Side-chain replacements in a nanobody against a bacterial MGMT family protein

The target, a bacterial MGMT family protein, numbered sequentially: MYSLNLKRKGNCFEEVYKVVRNIPEGKVMTYGQISRILGISPRTVGWALHSNKDPVNVPCHRVVNKDGRIAPGYVFGGQGEQRMKLISEGIEFIDDCHVNKSFIVC

The starting nanobody, also numbered sequentially rather than by an antibody scheme: EVQLVESGGGLVQPGGSLRLSCAASGGTLSGSSMGWFRQAPGKEREFVAAIDWDDGETAYADSVKGRFTISADNSKNTAYLQMNSLKPEDTAVYYCAKWDFPEISDWGQGTLVTVSS

Computed backbone of the complex, before any changes:
């Protein structure tokens, strides 16, 4: 259902945060999954995650790429911090920077 | 890695306009995005606008939609932020950023914008 001028583009970052807030501890989502849920580009998802002002309540560390790769420049303490947060939540890694894909929510 | 240099900041009256520039050197922008953040004294840095270097997709913070326009000039390796209808609340140091999706790879040093009567 489409209207010519009624696309919801305002506050799409808050919609990203709502999705991320609901990622269970011990699971991850991909940028692409969030993109498909919200109908926005994966780049916009990335832009929103960098705008996150509340990393305690919006766990952006639980977002990885399609291959399970954690962010090289995770803004809240770097890649090592993202890795440590995920390990403390029970996530298993297959190498230094890729989570086991079994932890990606379906 | 690239070096990002902002320019165009200054003092302007409410309702005025400024155009910020962010020139990139030392690398390629293909496959990346460019954008602007701002930080007012005593506040957290906040997203302002972003543009994808290849396809021109844009996003804006709600507080600046309709007043600010981000653009890119690929021939000059430069992104621009046209800021119209400026308000005192827009006073901040404006930082240019480059994303190598999904992460920011480079920051500029910032340019001060002051909106005051």
């Amino acid at each position: 259902m489409y209207s010519l001028n009624l696309k919801r583009k305002g506050n799409c970052f808050e919609e990203v945060y709502k999705v991320v807030r609901n990622i269970p501890e011990g699971k991850v989502m991909t940028y692409g999954q969030i993109s498909r849920i919200l109908g926005i580009s994966p780049r916009t998802v990335g832009w929103a995650l960098h705008s996150n002002k509340d990393p305690v309540n919006v766990p952006c560390h639980r977002v990885v790429n399609k291959d399970g790769r954690i962010a090289p420049g995770y803004v809240f303490g770097g890649q090592g911090e993202q890795r440590m947060k995920l390990i403390s939540e029970g996530i298993e890694f297959i190498d230094d920077c890729h989570v086991n894909k079994s932890f990606i929510v379906c | 890695e690239v070096q990002l240099v902002e320019s165009g900041g200054g003092l302007v009256q409410p309702g005025g306009s400024l155009r910020l520039s962010c020139a990139a050197s030392g690398g390629t922008l293909s496959g990346s995005s460019m954008g602007w953040f701002r930080q007012a004294p005593g506040k957290e840095r906040e997203f302002v606008a972003a543009i994808d270097w290849d396809d021109g997709e844009t996003a804006y913070a709600d507080s600046v939609k309709g007043r600010f326009t981000i653009s890119a000039d690929n021939s000059k390796n430069t992104a621009y932020l046209q800021m119209n209808s400026l308000k005192p609340e827009d006073t901040a140091v404006y930082y240019c950023a480059k994303w190598d999706f999904p992460e920011i790879s480079d920051w500029g040093q910032g340019t001060l914008v002051t909106v005051s009567s």

All structures and outcomes described here are computed predictions that have not been verified by measurement.

Trial 1. The first replacements in the binder were tryptophan 99 to arginine and proline 102 to aspartate, both in CDR3. Against the starting design, the predicted binding advantage went to the variant. Trp99 had lain against target Trp47 and His50, hydrogen bonding to the latter. Arg99 instead ran along target Arg43, Gly46 and Trp47 and hydrogen bonded to the Gly46 backbone. Asp102 kept the proline's contact with target Tyr31, exchanging a backbone hydrogen bond to His50 for a salt bridge with Arg69. The new polar pairings may have helped, but the whole binder also shifted, so neither replacement could be credited alone. This variant became the reference, the best design so far and the basis for further replacements.

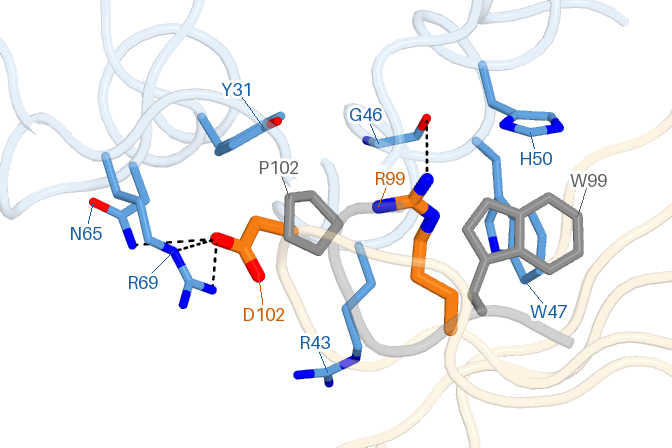
Tryptophan 99 to arginine and proline 102 to aspartate near target Tyr31, Gly46, Trp47 and Arg69, with old side chains gray, new ones orange and target residues blue. Only one of the repeated predictions is pictured each time, with dashes for its possible hydrogen bonds; the text follows the consensus of the predictions, so the two can differ.

Trial 2. As a result of leucine 29 to serine and glycine 31 to aspartate in CDR1, with arginine 99 to phenylalanine, much predicted affinity was lost. The variant could not be placed reliably on the target. Binder Leu29 had made no lasting contact, but the Gly31 backbone had hydrogen bonded to target Arg43. Phenylalanine also lacks the donor groups with which arginine can engage the target's Gly46 backbone, one possible cause.

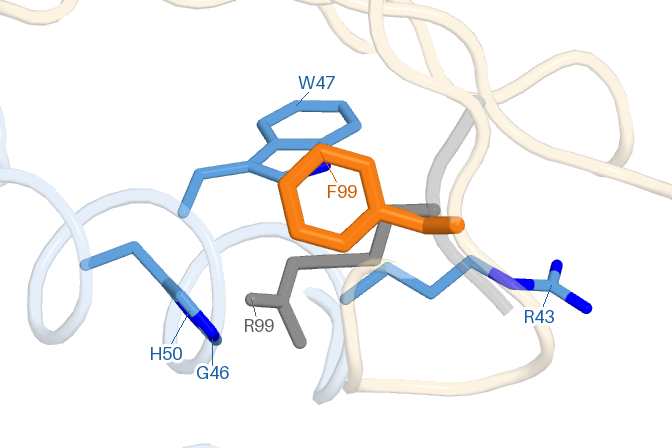
Arginine 99 to phenylalanine beside target Arg43, Gly46, Trp47 and His50.

Trial 3. The variant with aspartate 52 to threonine and glutamate 57 to tryptophan in CDR2, plus arginine 99 to tyrosine, was predicted to lose affinity sharply. Its binding position was uncertain. In the reference, Asp52 had formed a salt bridge with target Arg43 and a hydrogen bond to Ser41, while Glu57 had hydrogen bonded to target Thr44 and the Ser41 backbone. Removing both carboxylates along with binder Arg99 probably dismantled too much of the polar network.

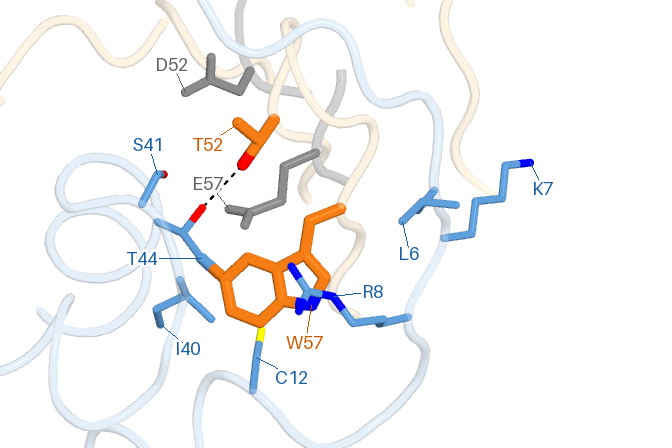
Glutamate 57 to tryptophan and aspartate 52 to threonine near target Ile40, Ser41 and Thr44.

Trial 4. Aspartate 52, arginine 99 and glutamate 103 were each changed to threonine. Between this variant and the reference, predicted binding strongly favored the reference. No dependable complex emerged. Threonine is short and neutral, so it could hardly reproduce the salt bridge from binder Asp52 to target Arg43 or the reach of Arg99 to target Gly46. Binder Glu103 had rested against target Pro72.

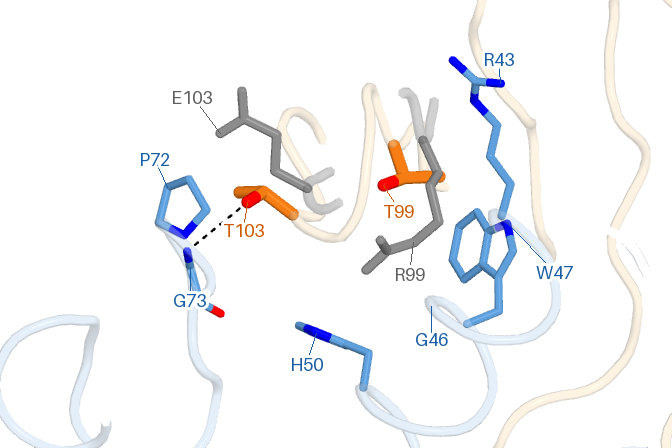
Arginine 99 and glutamate 103, each to threonine, near target Gly46, Trp47 and Pro72.

Trial 5. With serine 33 to alanine in CDR1 and aspartate 102 to leucine, modelled affinity fell steeply. The variant found no convincing binding position. Both replacements removed polar groups: the Ser33 hydroxyl that hydrogen bonded to target Trp47, and the Asp102 charge that paired with target Arg69. The failure of the pair did not show that either group was indispensable.

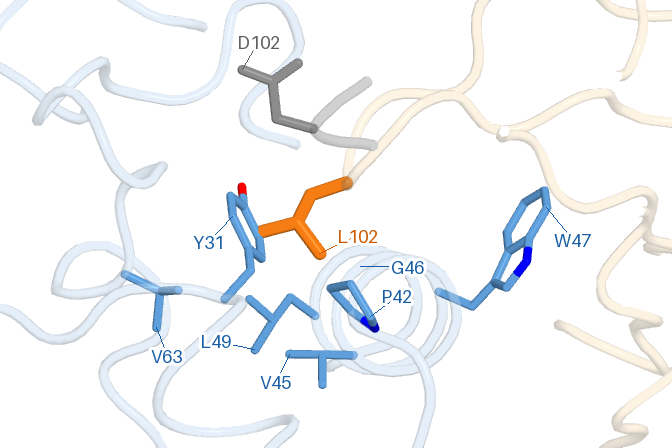
Aspartate 102 to leucine near target Tyr31, Pro42 and Trp47, with the variant laid onto the reference's pose.

Trial 6. The glycine 31 to histidine and serine 33 to threonine variant lost much of its predicted affinity. Its placement was unreliable. Both binder positions had touched target Arg43, and Ser33 had also met Trp47. Threonine keeps a hydroxyl but adds a methyl group, while histidine adds a ring and restricts the backbone, so crowding was a plausible explanation.

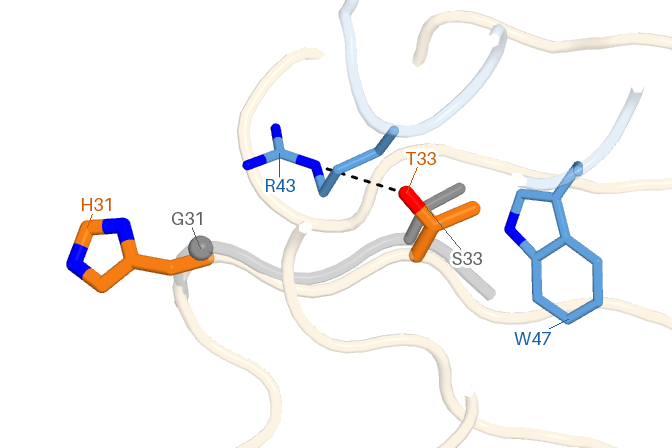
Serine 33 to threonine and glycine 31 to histidine beside target Arg43 and Trp47.

Trial 7. Serine 33 to alanine, alanine 59 to isoleucine in CDR2 and isoleucine 104 to phenylalanine in CDR3 were set against the reference, which held a large predicted advantage. The variant's orientation remained unresolved. Binder Ala59 had only grazed target Cys12, Phe13 and Thr44, while Ile104 had lain against target Trp47 and His50. Larger hydrophobic groups help only where there is room, which these sites may have lacked.

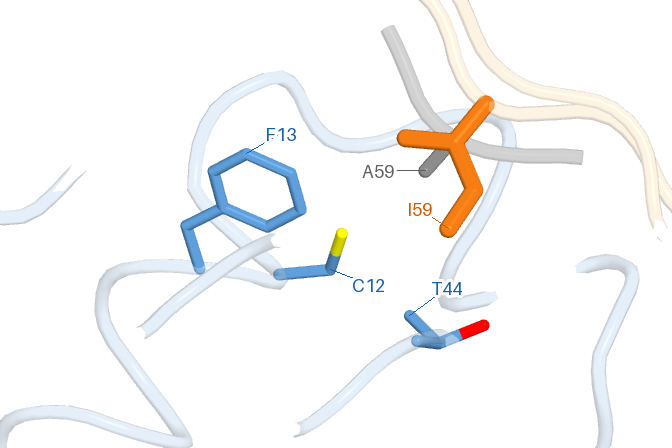
Alanine 59 to isoleucine near target Cys12, Phe13 and Thr44.

Trial 8. Following aspartate 102 to threonine and glutamate 103 to tyrosine, computed affinity dropped heavily. No trustworthy arrangement of the complex was found. The pair stripped the negative charge from this stretch of CDR3, removing the salt bridge to target Arg69, and put a bulky ring where Glu103 had touched target Pro72. Either change could have contributed.

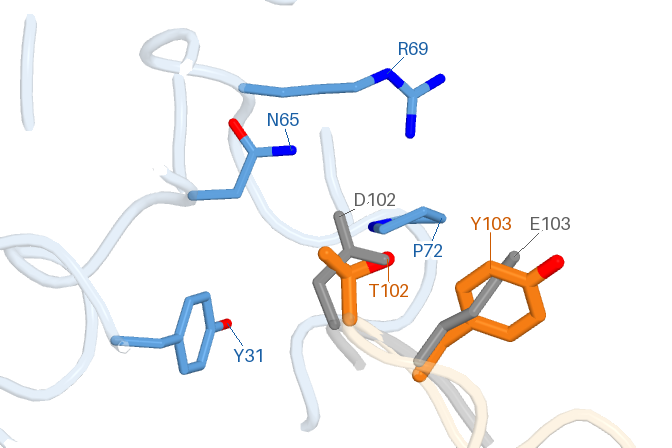
Aspartate 102 to threonine and glutamate 103 to tyrosine near target Tyr31, Arg69 and Pro72.

Trial 9. The aspartate 52 to glutamate and isoleucine 104 to threonine variant roughly kept its predicted affinity. Glu52 preserved the hydrogen bond to target Ser41 and the salt bridge with Arg43, suggesting that a longer acid could serve here. Thr104 left target Trp47 and His50 and merely brushed Arg69 and Pro72. Elsewhere, binder Arg45 gained a backbone hydrogen bond to target Lys53, while binder Asp54 lost its salt bridge with target Arg43. Such gains and losses may have cancelled, and the reference was retained.

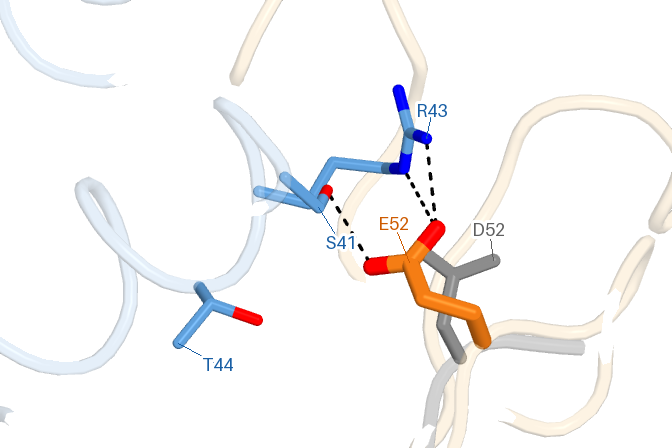
Aspartate 52 to glutamate beside target Ser41, Arg43 and Thr44.

Trial 10. Glutamate 57 to glutamine with isoleucine 104 to histidine, compared with the reference, left the predicted advantage firmly with the reference. The variant could not be positioned with confidence. Glutamine resembles glutamate in shape but is neutral, and may have been a poorer acceptor for target Thr44 and the Ser41 backbone. Histidine also put a polar ring beside target Trp47 and His50, so the cause stayed ambiguous.

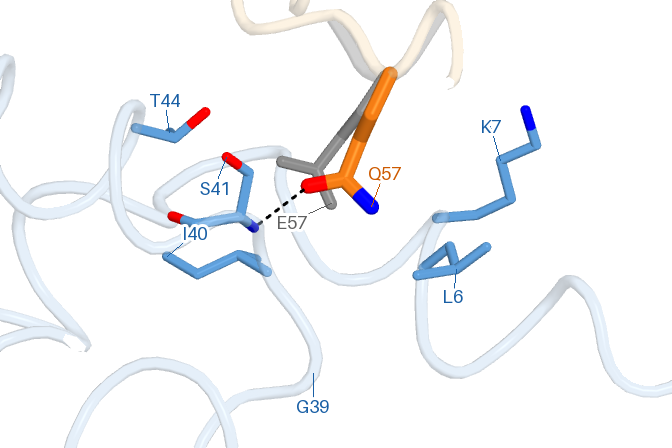
Glutamate 57 to glutamine near target Ile40, Ser41 and Thr44.

Trial 11. As a result of glycine 35 to arginine in CDR1 and phenylalanine 101 to isoleucine in CDR3, a great deal of predicted affinity was lost. No clear binding mode remained. Binder Gly35 had lightly touched target Trp47, where a long charged side chain might not fit. Isoleucine also removed the ring that had rested against target Tyr31, Pro42 and Asn65.

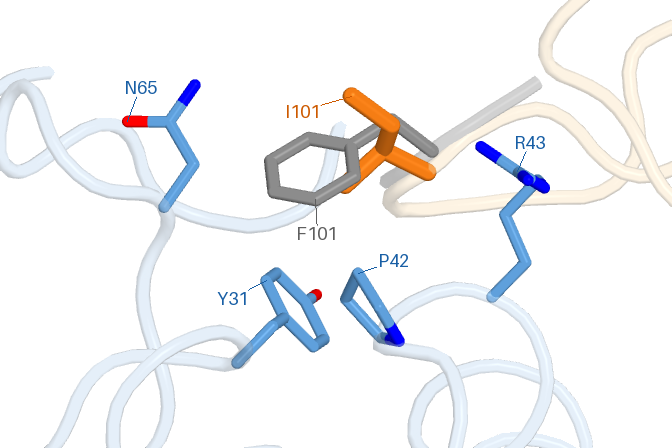
Phenylalanine 101 to isoleucine near target Tyr31, Pro42 and Asn65, with the variant laid onto the reference's pose.

Trial 12. The serine 33 to alanine and phenylalanine 101 to glutamate variant was predicted to gain affinity by a large margin. Ala33 stayed against target Arg43 and Trp47 without the hydrogen bond, and Glu101 touched target Tyr31, Pro42 and Asn65 as the ring had done. Nearby, binder Asp102 settled against target Asn65 and binder Glu103 gained a salt bridge with target Arg69, although binder Arg99 lost contact with target Arg43. A better seating of CDR3 may explain the gain, but the two replacements were not tested separately. Both entered the new reference.

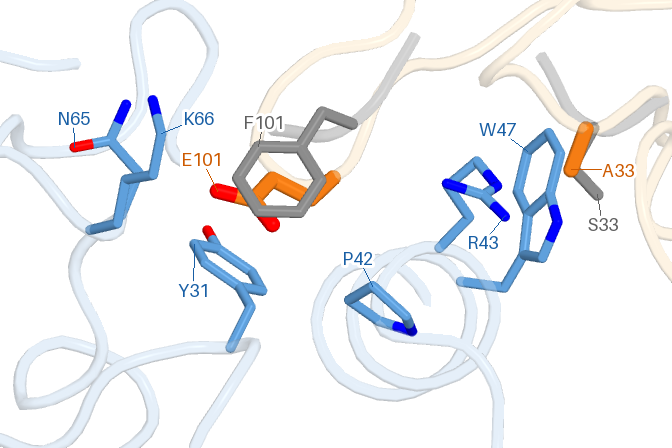
Phenylalanine 101 to glutamate and serine 33 to alanine near target Tyr31, Pro42, Arg43, Trp47 and Asn65.

Trial 13. Serine 32 to tyrosine in CDR1, alanine 33 to serine and aspartate 102 to tyrosine were compared with the reference, and predicted binding favored the reference. Tyr32, like the serine, only skimmed target Arg43, and Ser33 restored the hydrogen bond to target Trp47. Tyr102 spread across target Tyr31, Asn65, Arg69 and Pro72 but gave up the aspartate's hydrogen bond and salt bridge. The salt bridge from binder Glu103 to target Arg69 also disappeared, as did the backbone hydrogen bond from binder Gly31 to target Arg43. The broader contact apparently did not offset these combined losses.

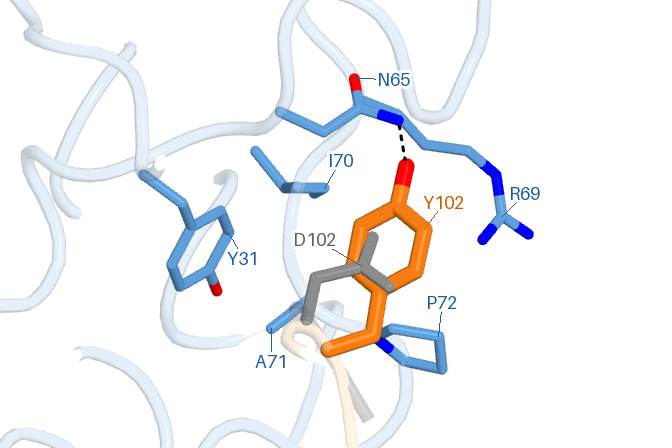
Aspartate 102 to tyrosine among target Tyr31, Asn65, Arg69 and Pro72.

Trial 14. With serine 32 to alanine and aspartate 102 to leucine, predicted affinity was neither appreciably gained nor lost. Ala32 remained marginal to target Arg43. Leu102 nestled against target Tyr31, Arg69, Ala71 and Pro72, and this nonpolar contact may have compensated for losing the salt bridges from binder positions 102 and 103. Ala33 and Leu102 had fared badly together in trial 5, so their effect seemed to depend on the surrounding sequence. The reference was unchanged.

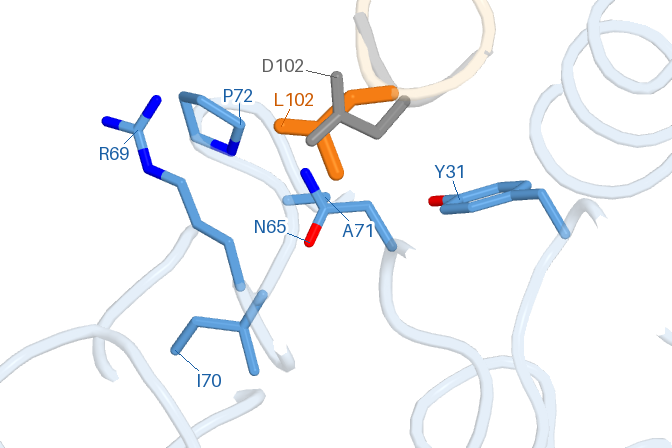
Aspartate 102 to leucine among target Tyr31, Arg69, Ala71 and Pro72.

Trial 15. The variant carrying alanine 50 to valine in CDR2 and aspartate 102 to asparagine lost modelled affinity severely. It had no well-defined position on the target. Binder Ala50 had sat directly against target Trp47, where a branched side chain could clash. Asparagine gave up the charge that paired with target Arg69, though the tolerance of leucine suggested that charge loss was not the whole explanation.

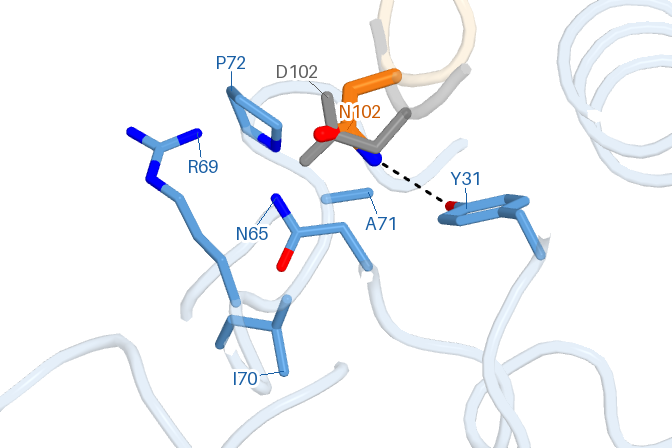
Aspartate 102 to asparagine near target Tyr31, Asn65 and Arg69.

Trial 16. When glycine 35 to leucine and aspartate 52 to threonine were weighed against the reference, the reference was far ahead in predicted binding. The variant's placement was again doubtful. Leucine added bulk beside target Trp47 and threonine removed a charged partner of target Arg43, either of which could have unsettled the complex.

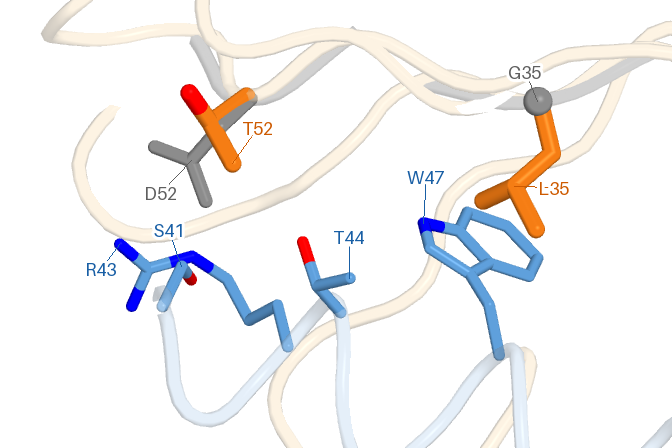
Aspartate 52 to threonine and glycine 35 to leucine near target Ser41, Arg43 and Trp47, with the variant laid onto the reference's pose.

Trial 17. As a result of aspartate 52 to serine and glutamate 57 to valine, expected affinity fell sharply. No credible complex was obtained. Serine cannot form a salt bridge with target Arg43, and a valine side chain cannot hydrogen bond to target Ser41 or Thr44. With binder Arg99 left intact this time, the result pointed more directly to the CDR2 acids, without separating them.

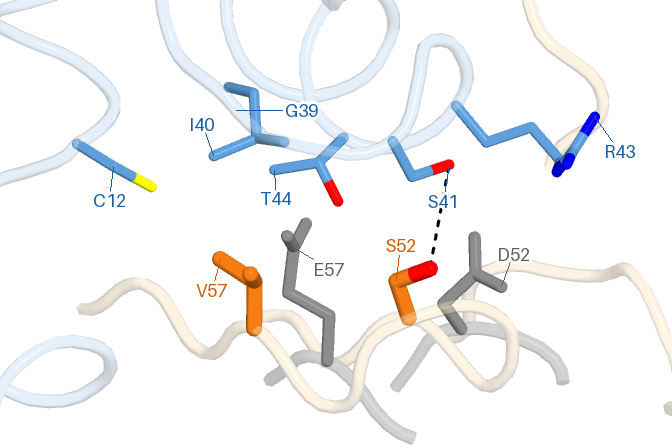
Glutamate 57 to valine and aspartate 52 to serine near target Ile40, Ser41, Arg43 and Thr44.

Trial 18. The serine 32 to threonine and glutamate 101 to glycine variant was predicted to lose much of its affinity. Its binding geometry was uncertain. Binder Ser32 had been peripheral to target Arg43, whereas glycine removed the entire side chain facing target Tyr31, Pro42 and Asn65. An empty site and a more flexible CDR3 offered the likelier explanation.

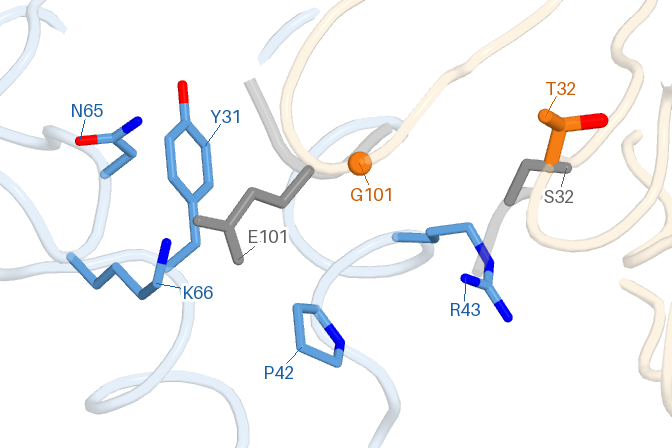
Glutamate 101 to glycine and serine 32 to threonine near target Tyr31, Pro42, Arg43 and Asn65.

Trial 19. Aspartate 55 to serine in CDR2, with glutamate 101 to valine and serine 105 to threonine in CDR3, was compared with the reference, and the predicted advantage went to the variant. Ser55 lost the aspartate's faint contact with target Ser41, and position 105 had no persistent contact before or after. Val101 kept target Tyr31 and Pro42, whose rings suit a nonpolar neighbor, but no longer reached Asn65. Binder Arg99 regained contact with target Arg43, and framework Lys65 of the binder met target Gly10. The contacts did not single out a cause, and all three replacements were carried forward.

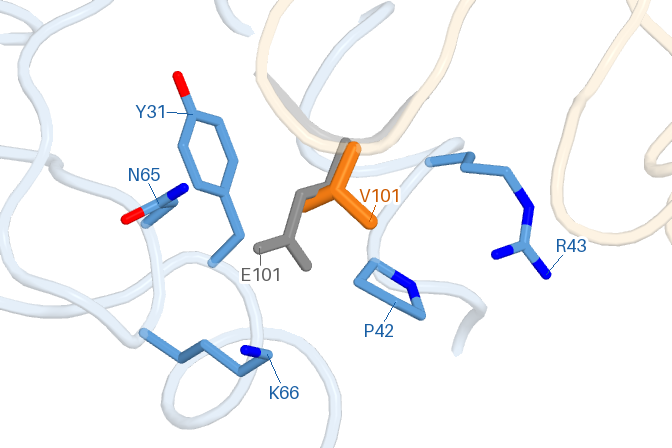
Glutamate 101 to valine near target Tyr31, Pro42 and Asn65.

The design from trial 19 was the best overall, with a confidently modelled interface and far better predicted binding than the start. It carried Ala33, Ser55, Arg99, Val101, Asp102 and Thr105.

Its sequence was: EVQLVESGGGLVQPGGSLRLSCAASGGTLSGSAMGWFRQAPGKEREFVAAIDWDSGETAYADSVKGRFTISADNSKNTAYLQMNSLKPEDTAVYYCAKRDVDEITDWGQGTLVTVSS

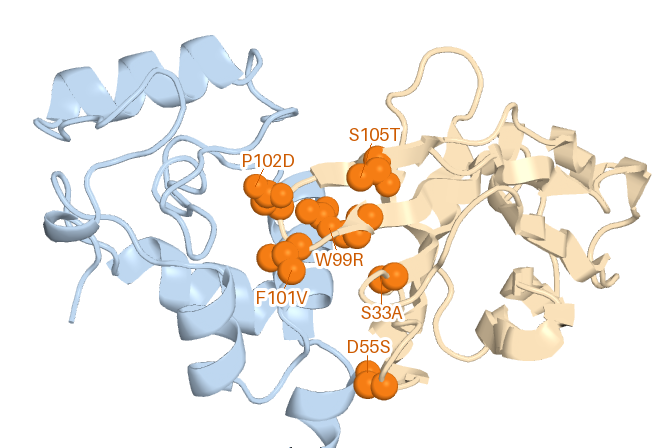
The whole final complex, with the target pale blue, the binder pale orange and side chains that differ from the start as orange spheres.

For this target, the predictions favored a close fit around its Trp47, flanked by acids directed at its Arg43 and Arg69. Trp47 was enclosed by binder Ala33, Phe37, Phe47, Ala50, Ala97, Arg99 and Ile104. In CDR2, the preferred arrangement had an acid at position 52, supported by Asp54, facing target Arg43, with Glu57 hydrogen bonding to target Ser41 and Thr44.

In CDR3, the predictions favored Arg99 reaching the target's Gly46 backbone and a side chain at 101 covering target Tyr31 and Pro42, which did not need to be aromatic. Binder Asp102 and Glu103 paired with target Arg69, although leucine could stand in at 102 in one setting.

The predictions argued against enlarging binder Gly31, Gly35, Ala50 or Ala59, neutralizing positions 52 and 57, replacing Arg99, or reducing position 101 to glycine. Because replacements were always made in combination, these preferences remained inferences about individual positions.